Q: What surface does this minibinder cover on its target, an isochorismatase-like domain-containing protein from Pentapetalae?

A: It covers several helices and neighboring loops, where nonpolar patches lie among charged side chains and exposed backbone. All structures and outcomes here come from computation rather than measurement.

Q: The target sequence is: MPLSQNTKAPENAINHRSTSTRQHETTAALPPTQSSAESATTMCQFSLPEYLRRFAFTRMSSYKKFETRKRNPDPNTAVLLVIDMENYFYSMARPILPSLNATIDLCRRASVPVIFTRHCHKSPADYGMLYEWWDGDLIMDGTPESQLIPELDRKGDDSVLEKNTYSAFRGTNLEEKLVNMGVKEVIVTGVMTNLCCETTARDAFVRGFRVFFSTDATATSSLELHEASLKNMAYGFAYLVDSERLREAFSKS

The starting binder, with three helices, is: MKTYTAEEKAEILEILFEMAMERVSPDTPDWETFSIAMDVAEEYLGNGFSSDELEINYLLLELLREA

Here is the predicted structure of the unmutated complex.
């Protein structure tokens, strides 16, 4: 979880992240800027504005092209999961906060239950593989980083589920809670699209829940990771939804 | 919602990049780069992003990381 605003440049990792060690950091996505011999007089003839347009065209995509199945959630059997909207993730979460808060409000108006998750660690006994995978960069309970983002539309009596791994089902009572509530459908929102959100969505699917995966109320560290998750979710696990689709689904007419 | 052609997205991206480059430096940490991208996008596009605008914001972030 190296992109939190709490990780103010831990030493060496941040300034040497994946951005500059691969070919995509330079104009490499365009004609090879440094073709052989540096004698490649054909490279980089573009003005800065023209370069930016070419950059956009080579990387631009629409995740709506991944939607292969359309379905609206049923407000009588759905639950909204708001995954890990904690201060640790603020930088990547900020762009989706308005959409997510609007979704939360919509769900409350439609009497769709809302469950928030909070990812935190309390001792080495609960680290699992996350300690090794993230080089000890964990969200520790009791820290400001482990608190839900203040701008998140959480009420004081809203349900908050603590978890310590990617799936909100693993090691928690979530499945039992959902069954007891009569829930058949799970709407996944929050962060990170490709980690906690994706893992929870896959886990819900294999447990027999119908899954709806938000396209505009999930976020992660890059468009590439976000779209990879949306592609996989749409293929085998979930109906993609955006805020507009949810608004339509939860109108009483 | 607001949708844009590919050419419009590129034009918006150019404007946002110019705005953001006034605020970033070689020492800007990644979390601050996220914030700058969101700040300029919100200033230019307004509050509450469509799917196309979220995409533009991601692309701006990618450009800033490479700059």
């Amino acid at each position: 979880m190296p992109l939190s605003q709490n990780t103010k440049a831990p030493e060496n990792a941040i300034n040497h992240r994946s951005t500059s060690t691969r070919q995509h950091e330079t104009t490499a996505a365009l004609p090879p800027t440094q073709s052989s011999a540096e004698s490649a007089t054909t490279m980089c003839q573009f003005s800065l504005p023209e370069y930016l347009r070419r950059f956009a065209f080579t990387r631009m995509s629409s995740y709506k092209k991944f939607e292969t199945r359309k379905r609206n959630p049923d407000p009588n059997t759905a639950v909204l999961l708001v995954i890990d909207m904690e201060n640790y993730f603020y930088s990547m979460a900020r762009p989706i906060l308005p959409s997510l808060n609007a979704t939360i409000d919509l769900c409350r108006r439609a009497s769709v239950p809302v469950i928030f998750t909070r990812h935190c660690h309390k001792s080495p006994a609960d680290y699992g593989m996350l300690y090794e995978w993230w080089d000890g960069d964990l969200i520790m309970d009791g820290t400001p980083e482990s608190q839900l983002i203040p701008e998140l539309d959480r009420k004081g009596d809203d349900s908050v589920l603590e978890k310590n791994t990617y799936s909100a089902f693993r090691g928690t009572n979530l499945e039992e809670k959902l069954v007891n509530m009569g829930v058949k459908e799970v709407i996944v929102t929050g962060v990170m699209t490709n980690l906690c959100c994706e893992t929870t969505a896959r886990d819900a699917f294999v447990r027999g829940f119908r899954v709806f995966f938000s396209t505009d109320a999930t976020a992660t560290s890059s468009l590439e990771l976000h779209e990879a998750s949306l592609k996989n979710m749409a293929y085998g696990f979930a109906y993609l939804v955006d805020s507009e689709r949810l608004r339509e689904a939860f109108s009483k007419s | 919602m607001k949708t844009y052609t590919a050419e419009e997205k590129a034009e918006i991206l150019e404007i946002l990049f110019e705005m953001a480059m006034e605020r970033v430096s070689p020492d800007t940490p990644d979390w601050e780069t996220f914030s700058i991208a969101m700040d300029v996008a919100e200033e230019y596009l307004g509050n509450g992003f469509s799917s196309d605008e979220l995409e533009i914001n991601y692309l701006l972030l990618e450009l800033l990381r490479e700059a």

Each trial is compared with the parent, the best design so far. The first puts histidine in place of binder Asp30 and asparagine in place of Trp31, in helix 2. Asp30 touches target Leu3; Trp31 touches target Gln5 and makes a backbone hydrogen bond to target Ser91. Plainly, does this help or harm?

A: It harms predicted binding greatly, leaving no reliable placement on the target. Losing tryptophan's broad ring may matter, but the edits are not separated.

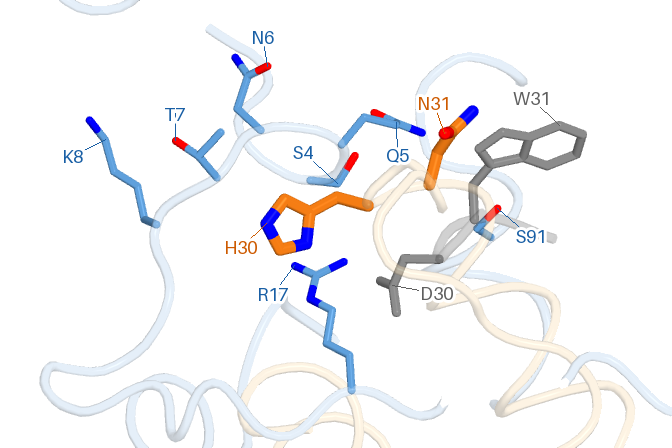
Histidine in place of Asp30 and asparagine in place of Trp31, with old side chains gray, new ones orange and target residues, including Gln5 and Ser91, blue. In every panel, a dashed line is a polar contact in that particular model; the text follows the consensus of the predictions, so the two can differ.

Q: Next is phenylalanine in place of Met38, in helix 2 against target Arg94 and Pro95. True or false: it binds less tightly than the parent.

A: False; it is predicted to bind more tightly, and becomes the parent. The ring keeps both partners and may cover them better in this setting. Binder Trp31 gains target Asn6 but loses its hydrogen bond, and binder Glu42 loses its salt bridge to target Arg94.

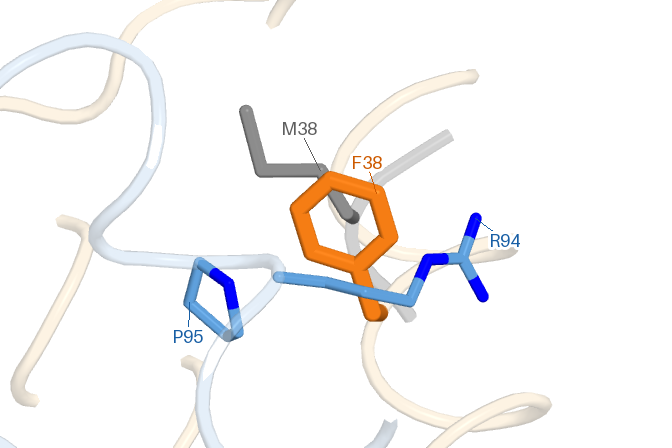
Phenylalanine in place of Met38, beside target Arg94 and Pro95.

Q: Now threonine in place of Pro29, histidine in place of Leu54 and asparagine in place of Leu63. The loop proline has no lasting contact; in helix 3, Leu54 meets target Pro95 and Asp216, and Leu63 meets target Leu52 and Phe55. My colleague expects poorer binding. Do you?

A: Yes, far poorer in the prediction, with no dependable pose. Polar replacements for both leucines probably sacrifice hydrophobic packing.

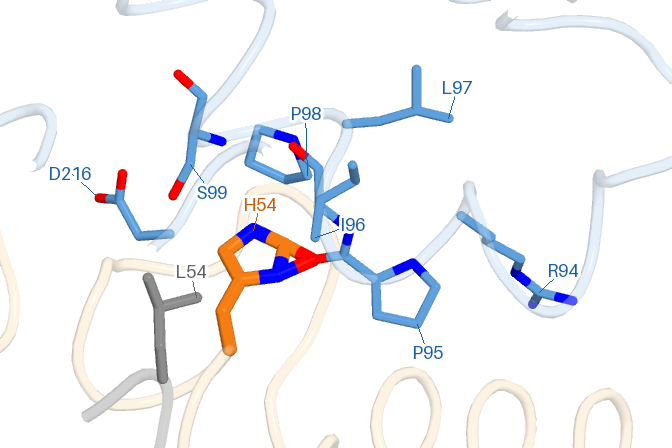
Histidine in place of Leu54, near target Pro95 and Asp216.

Q: Take glutamine in place of Phe34, methionine in place of Tyr58 and lysine in place of Arg65. Phe34, in helix 2, touches target Ser91, Met92 and Ser221. In helix 3, Tyr58 lies against target Ser222, Leu223 and His226, and Tyr58 and Arg65 hydrogen-bond to the target backbone at Thr220 and Ser221, respectively. Worth keeping?

A: No, predicted binding declines sharply and the placement becomes uncertain. All three edits may loosen the hold on the same target loop.

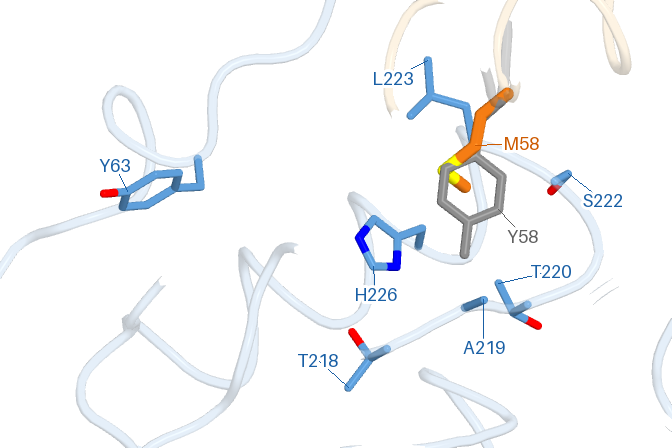
Methionine in place of Tyr58, near target Thr220, Leu223 and His226.

Q: Consider glutamate in place of Phe38, histidine in place of Phe49 and lysine in place of Arg65. Phe38 covers target Arg94 and Pro95, loop residue Phe49 touches that proline, and Arg65 bonds to target Ser221. Would this beat the parent?

A: Probably not; it is predicted to fall far short, without a convincing pose. Removing both rings around target Pro95 is a plausible cause.

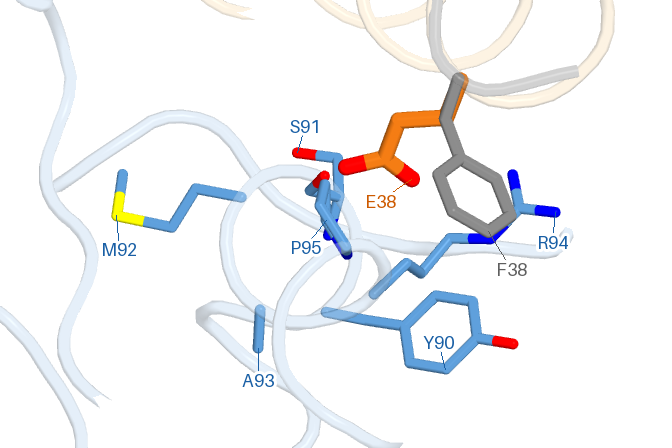
Glutamate in place of Phe38, overlaid on the parent's pose near target Arg94 and Pro95.

Q: What about serine in place of Phe38, over that same patch, with tryptophan in place of Leu61, which grazes target Ser221 from helix 3? Help or harm?

A: Harm, by the prediction. Serine keeps target Arg94 but seems too small to reach Pro95. The binder shifts, gaining polar contacts elsewhere, while its Phe34 loses target Met92 and Ser221 and its Trp31 loses target Asn6.

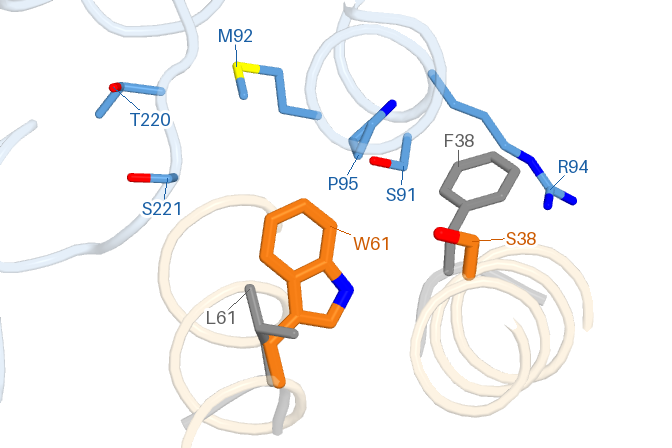
Tryptophan in place of Leu61 and serine in place of Phe38, with target Arg94, Pro95 and Ser221.

Q: Next come leucine in place of Glu14, glutamate in place of Phe38 and phenylalanine in place of Leu59. Glu14, in helix 1, touches target Pro49 and Leu52; Phe38 covers target Arg94 and Pro95; Leu59, in helix 3, sits among target Phe55, Arg59, Met60 and Leu223. True or false: binding weakens.

A: True, it is predicted to be much weaker, with no trustworthy pose. Glutamate may suit the proline surface poorly despite the nearby arginine, though it is never tried alone.

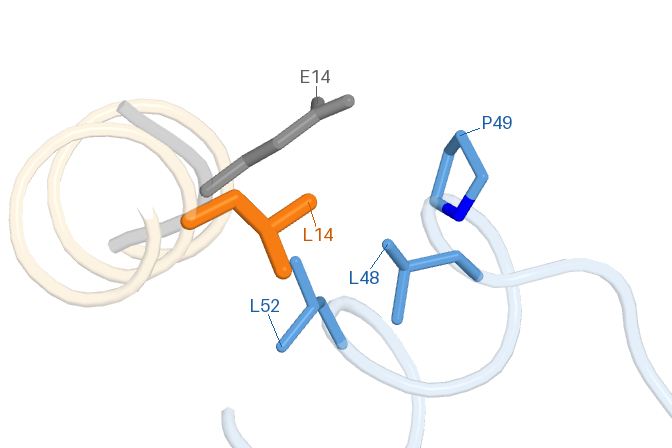
Leucine in place of Glu14, overlaid on the parent's pose near target Pro49 and Leu52.

Q: My colleague thinks tryptophan in place of Leu61 alone, at that light contact with target Ser221, binds more poorly. Your opinion?

A: The prediction agrees, by a wide margin. Tryptophan reaches target Met92, but the binder shifts and, despite gains along helix 3, its Phe34 and Trp31 lose the same contacts as with the earlier tryptophan edit. The bulky ring probably crowds out Phe34.

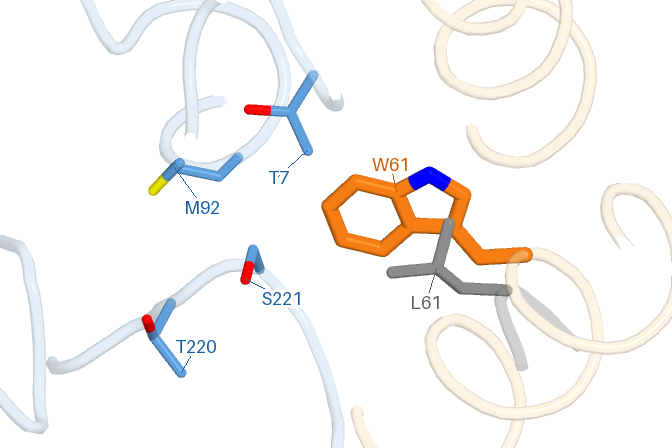
Tryptophan in place of Leu61, near target Met92 and Ser221.

Q: Try methionine in place of Phe34 and arginine in place of Glu55. Phe34 meets target Ser91, Met92 and Ser221. Glu55, in helix 3, touches target Met60, bonds to the backbone of target Ser61 and sits near the like-charged target Glu227. Worth adopting?

A: No, modelled binding drops steeply and no clear pose emerges. Arginine should relieve the repulsion, but cannot accept a backbone hydrogen bond as glutamate can, which may matter more.

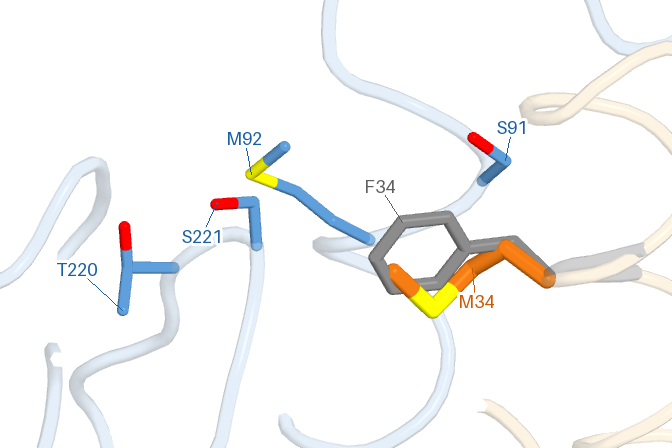
Methionine in place of Phe34, overlaid on the parent's pose near target Ser91 and Met92.

Q: Would serine in place of Ala67, the binder's terminal residue with no persistent target contact, beat the parent?

A: Probably not; they are predicted to be about even, so the parent stays. Serine also finds no stable partner, which likely explains the tie, although the pose shifts and binder Glu66 gains a salt bridge to target Arg59.

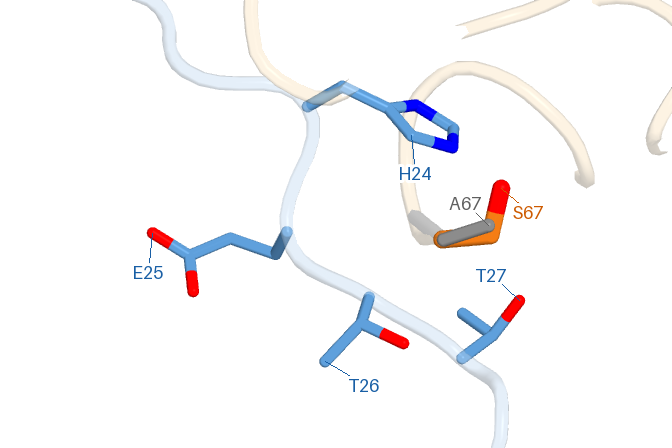
Serine in place of Ala67, with the parent overlaid on the new pose near target His24 through Thr27.

Q: Now leucine in place of both Glu11 and Phe38, and phenylalanine in place of Tyr58. Glu11, in helix 1, has no regular partner; Phe38 covers target Arg94 and Pro95; Tyr58 bonds to target Thr220. Does this help or harm?

A: It harms predicted binding severely, and the placement is unresolved. Phenylalanine lacks tyrosine's hydrogen-bonding hydroxyl, a possible cause, but either leucine could contribute.

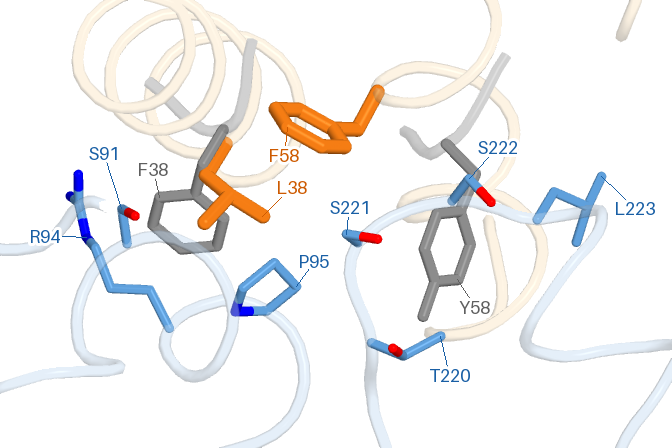
Phenylalanine in place of Tyr58 and leucine in place of Phe38, overlaid on the parent's pose near target Pro95 and Thr220.

Q: Take glutamate in place of Pro29, tyrosine in place of Phe38 and phenylalanine in place of Leu59. Pro29 has no steady partner, Phe38 covers its usual patch, and Leu59 meets target Phe55, Arg59, Met60 and Leu223. True or false: this binds less tightly.

A: True, as computed. Tyrosine keeps target Arg94 and Pro95, and binder Ile56 gains target Met60, but the new Phe59 loses target Phe55. Leucine may fit that hollow better than a flat ring.

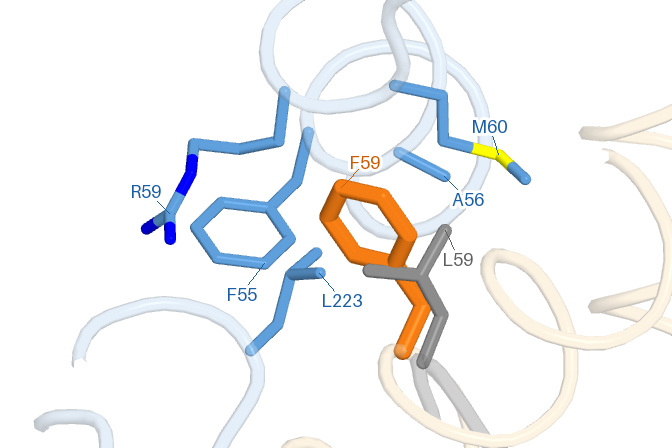
Phenylalanine in place of Leu59, among target Phe55, Arg59, Met60 and Leu223.

Q: Next are methionine in place of Phe34, against target Ser91, Met92 and Ser221, and leucine in place of Phe49, against target Pro95. Is my colleague justified in expecting poorer binding?

A: No, predicted binding is stronger, and this becomes the parent. Met34 keeps target Ser91 and Met92, while Leu49 only brushes target Ser99. The binder shifts, and its Ser35 and Trp31 backbone hydrogen-bond to target Ser91. Less rigid bulk may let helix 2 settle, though neither edit earns the credit alone. This also points toward binder Arg55 as the earlier pairing's problem.

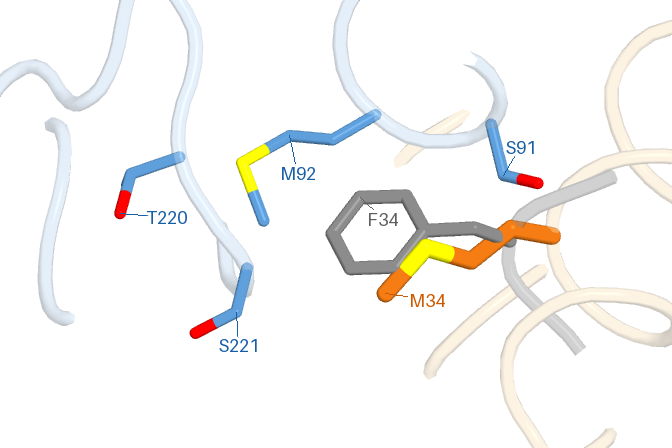
Methionine in place of Phe34, near target Ser91 and Met92.

Q: Consider alanine in place of Lys9, aspartate in place of Ser35 and methionine back in place of Phe38. Lys9, in helix 1, touches target Met60; Ser35 bonds to target Ser91; Phe38 covers target Arg94 and Pro95. Worth keeping?

A: Yes, predicted binding improves, and all three carry forward. Ala9 and Met38 retain those contacts. Asp35 keeps the bond to target Ser91 and adds a salt bridge and backbone hydrogen bond to target Arg94. Binder Glu42 regains its bridge to that arginine, and binder Ile56 reaches target Met60. Charge pairing plausibly helps, but no edit is isolated.

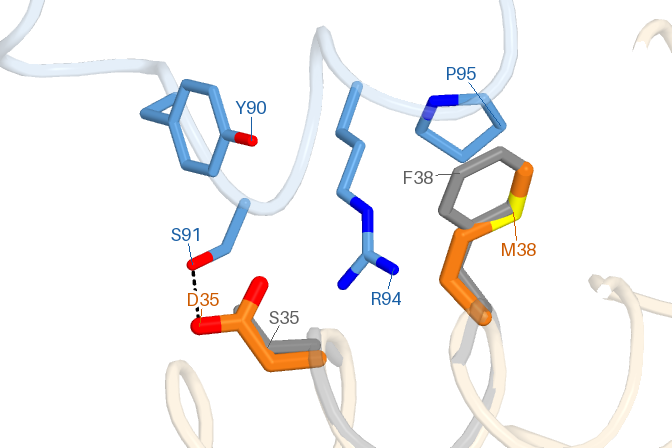
Aspartate in place of Ser35 and methionine in place of Phe38, beside target Ser91, Arg94 and Pro95.

Q: Met34 touches target Ser91 and Met92, and Arg65 bonds to target Ser221. Would glutamine in place of Met34 and serine in place of Arg65 beat the parent binder?

A: Probably not; the prediction falls far short. The pose moves, Gln34 loses target Met92, and Ser65 has no lasting contact. Glutamine seems too polar and serine too short, and a new bridge from binder Glu7 to target Arg53 does not compensate.

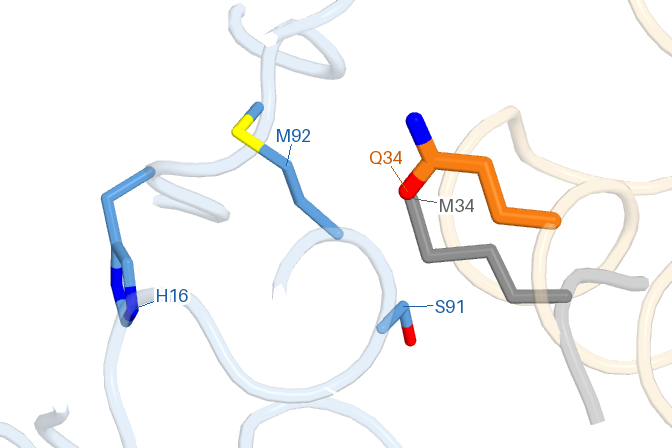
Glutamine in place of Met34, near target Ser91 and Met92.

Q: Tell me plainly whether glutamate in place of Asp52, in helix 3 against target Met60, helps or harms.

A: It harms predicted binding. That contact survives, but the binder moves and its Leu54 loses target Ile96. With charge unchanged, the extra length may be responsible.

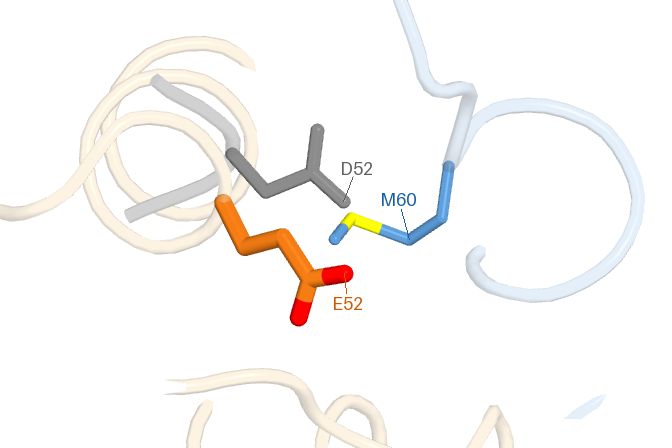
Glutamate in place of Asp52, beside target Met60.

Q: Now arginine in place of Asn57, which skims target Pro95 from helix 3. True or false: it binds less tightly.

A: True, far less tightly in the model. Arginine rests against the proline, but binder Leu54 loses target Ile96 and Asp216. The long side chain probably disturbs its neighbor's packing.

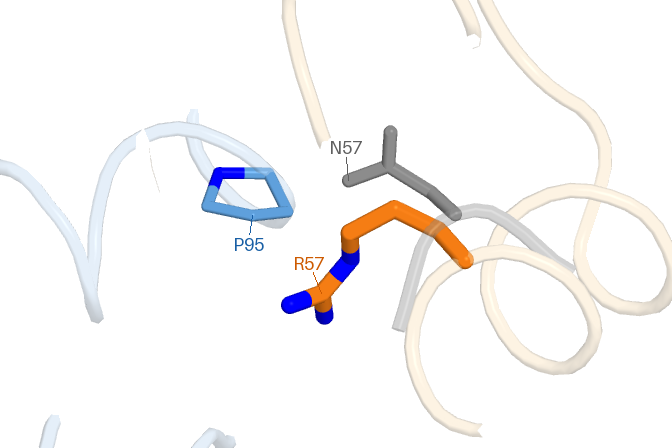
Arginine in place of Asn57, beside target Pro95.

Q: My colleague expects poorer binding with proline in place of Leu61, which lightly contacts target Ser221. Is that so?

A: Yes, predicted binding is much poorer, with no credible pose. Proline likely disrupts helix 3 between binder Tyr58 and Arg65.

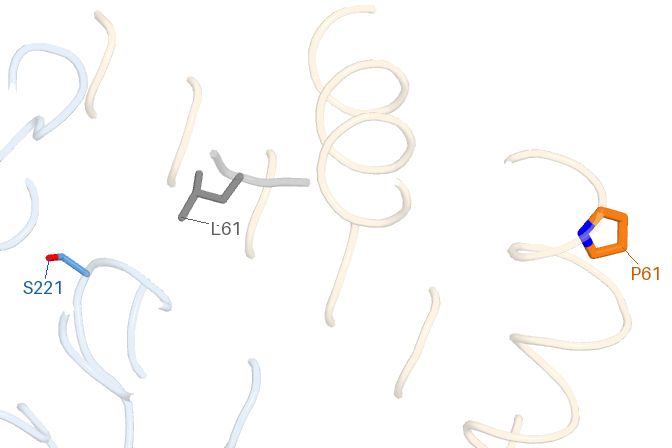
Proline in place of Leu61, overlaid on the parent's pose near target Ser221.

Q: Which design comes out best?

A: Relative to the start, it carries Ala9, Met34, Asp35 and Leu49. It is predicted to bind far better, with a confidently modelled interface. Its sequence is: MKTYTAEEAAEILEILFEMAMERVSPDTPDWETMDIAMDVAEEYLGNGLSSDELEINYLLLELLREA

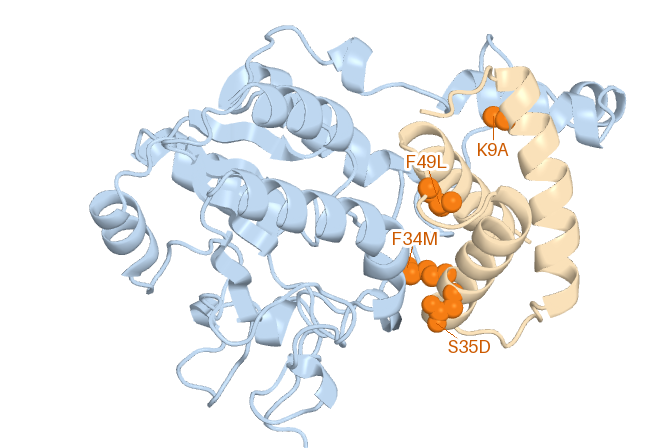
The whole final complex, with the target pale blue, the binder pale orange and side chains differing from the start as orange spheres.

Q: What does this target want from a binder?

A: On binder helix 2, the predictions favor acidic side chains at 35, 39 and 42 around target Arg94, Trp31 beside target Ser91, and methionine at 34 against target Met92. Methionine or phenylalanine at 38 covers target Pro95.

On binder helix 3, they favor leucines at 54, 59 and 63 for the nonpolar patches, Glu62 opposite target Arg59, and Glu55, Tyr58 and Arg65 for hydrogen bonds to the target backbone. Much of this rests on modelled contacts and combined edits, so individual contributions remain uncertain.

They disfavor polar replacements at the packing positions. The single edits argue against lengthening binder Asp52, putting arginine at 57, or putting tryptophan or proline at 61: even a position with little target contact can disturb the neighbors that carry the interface.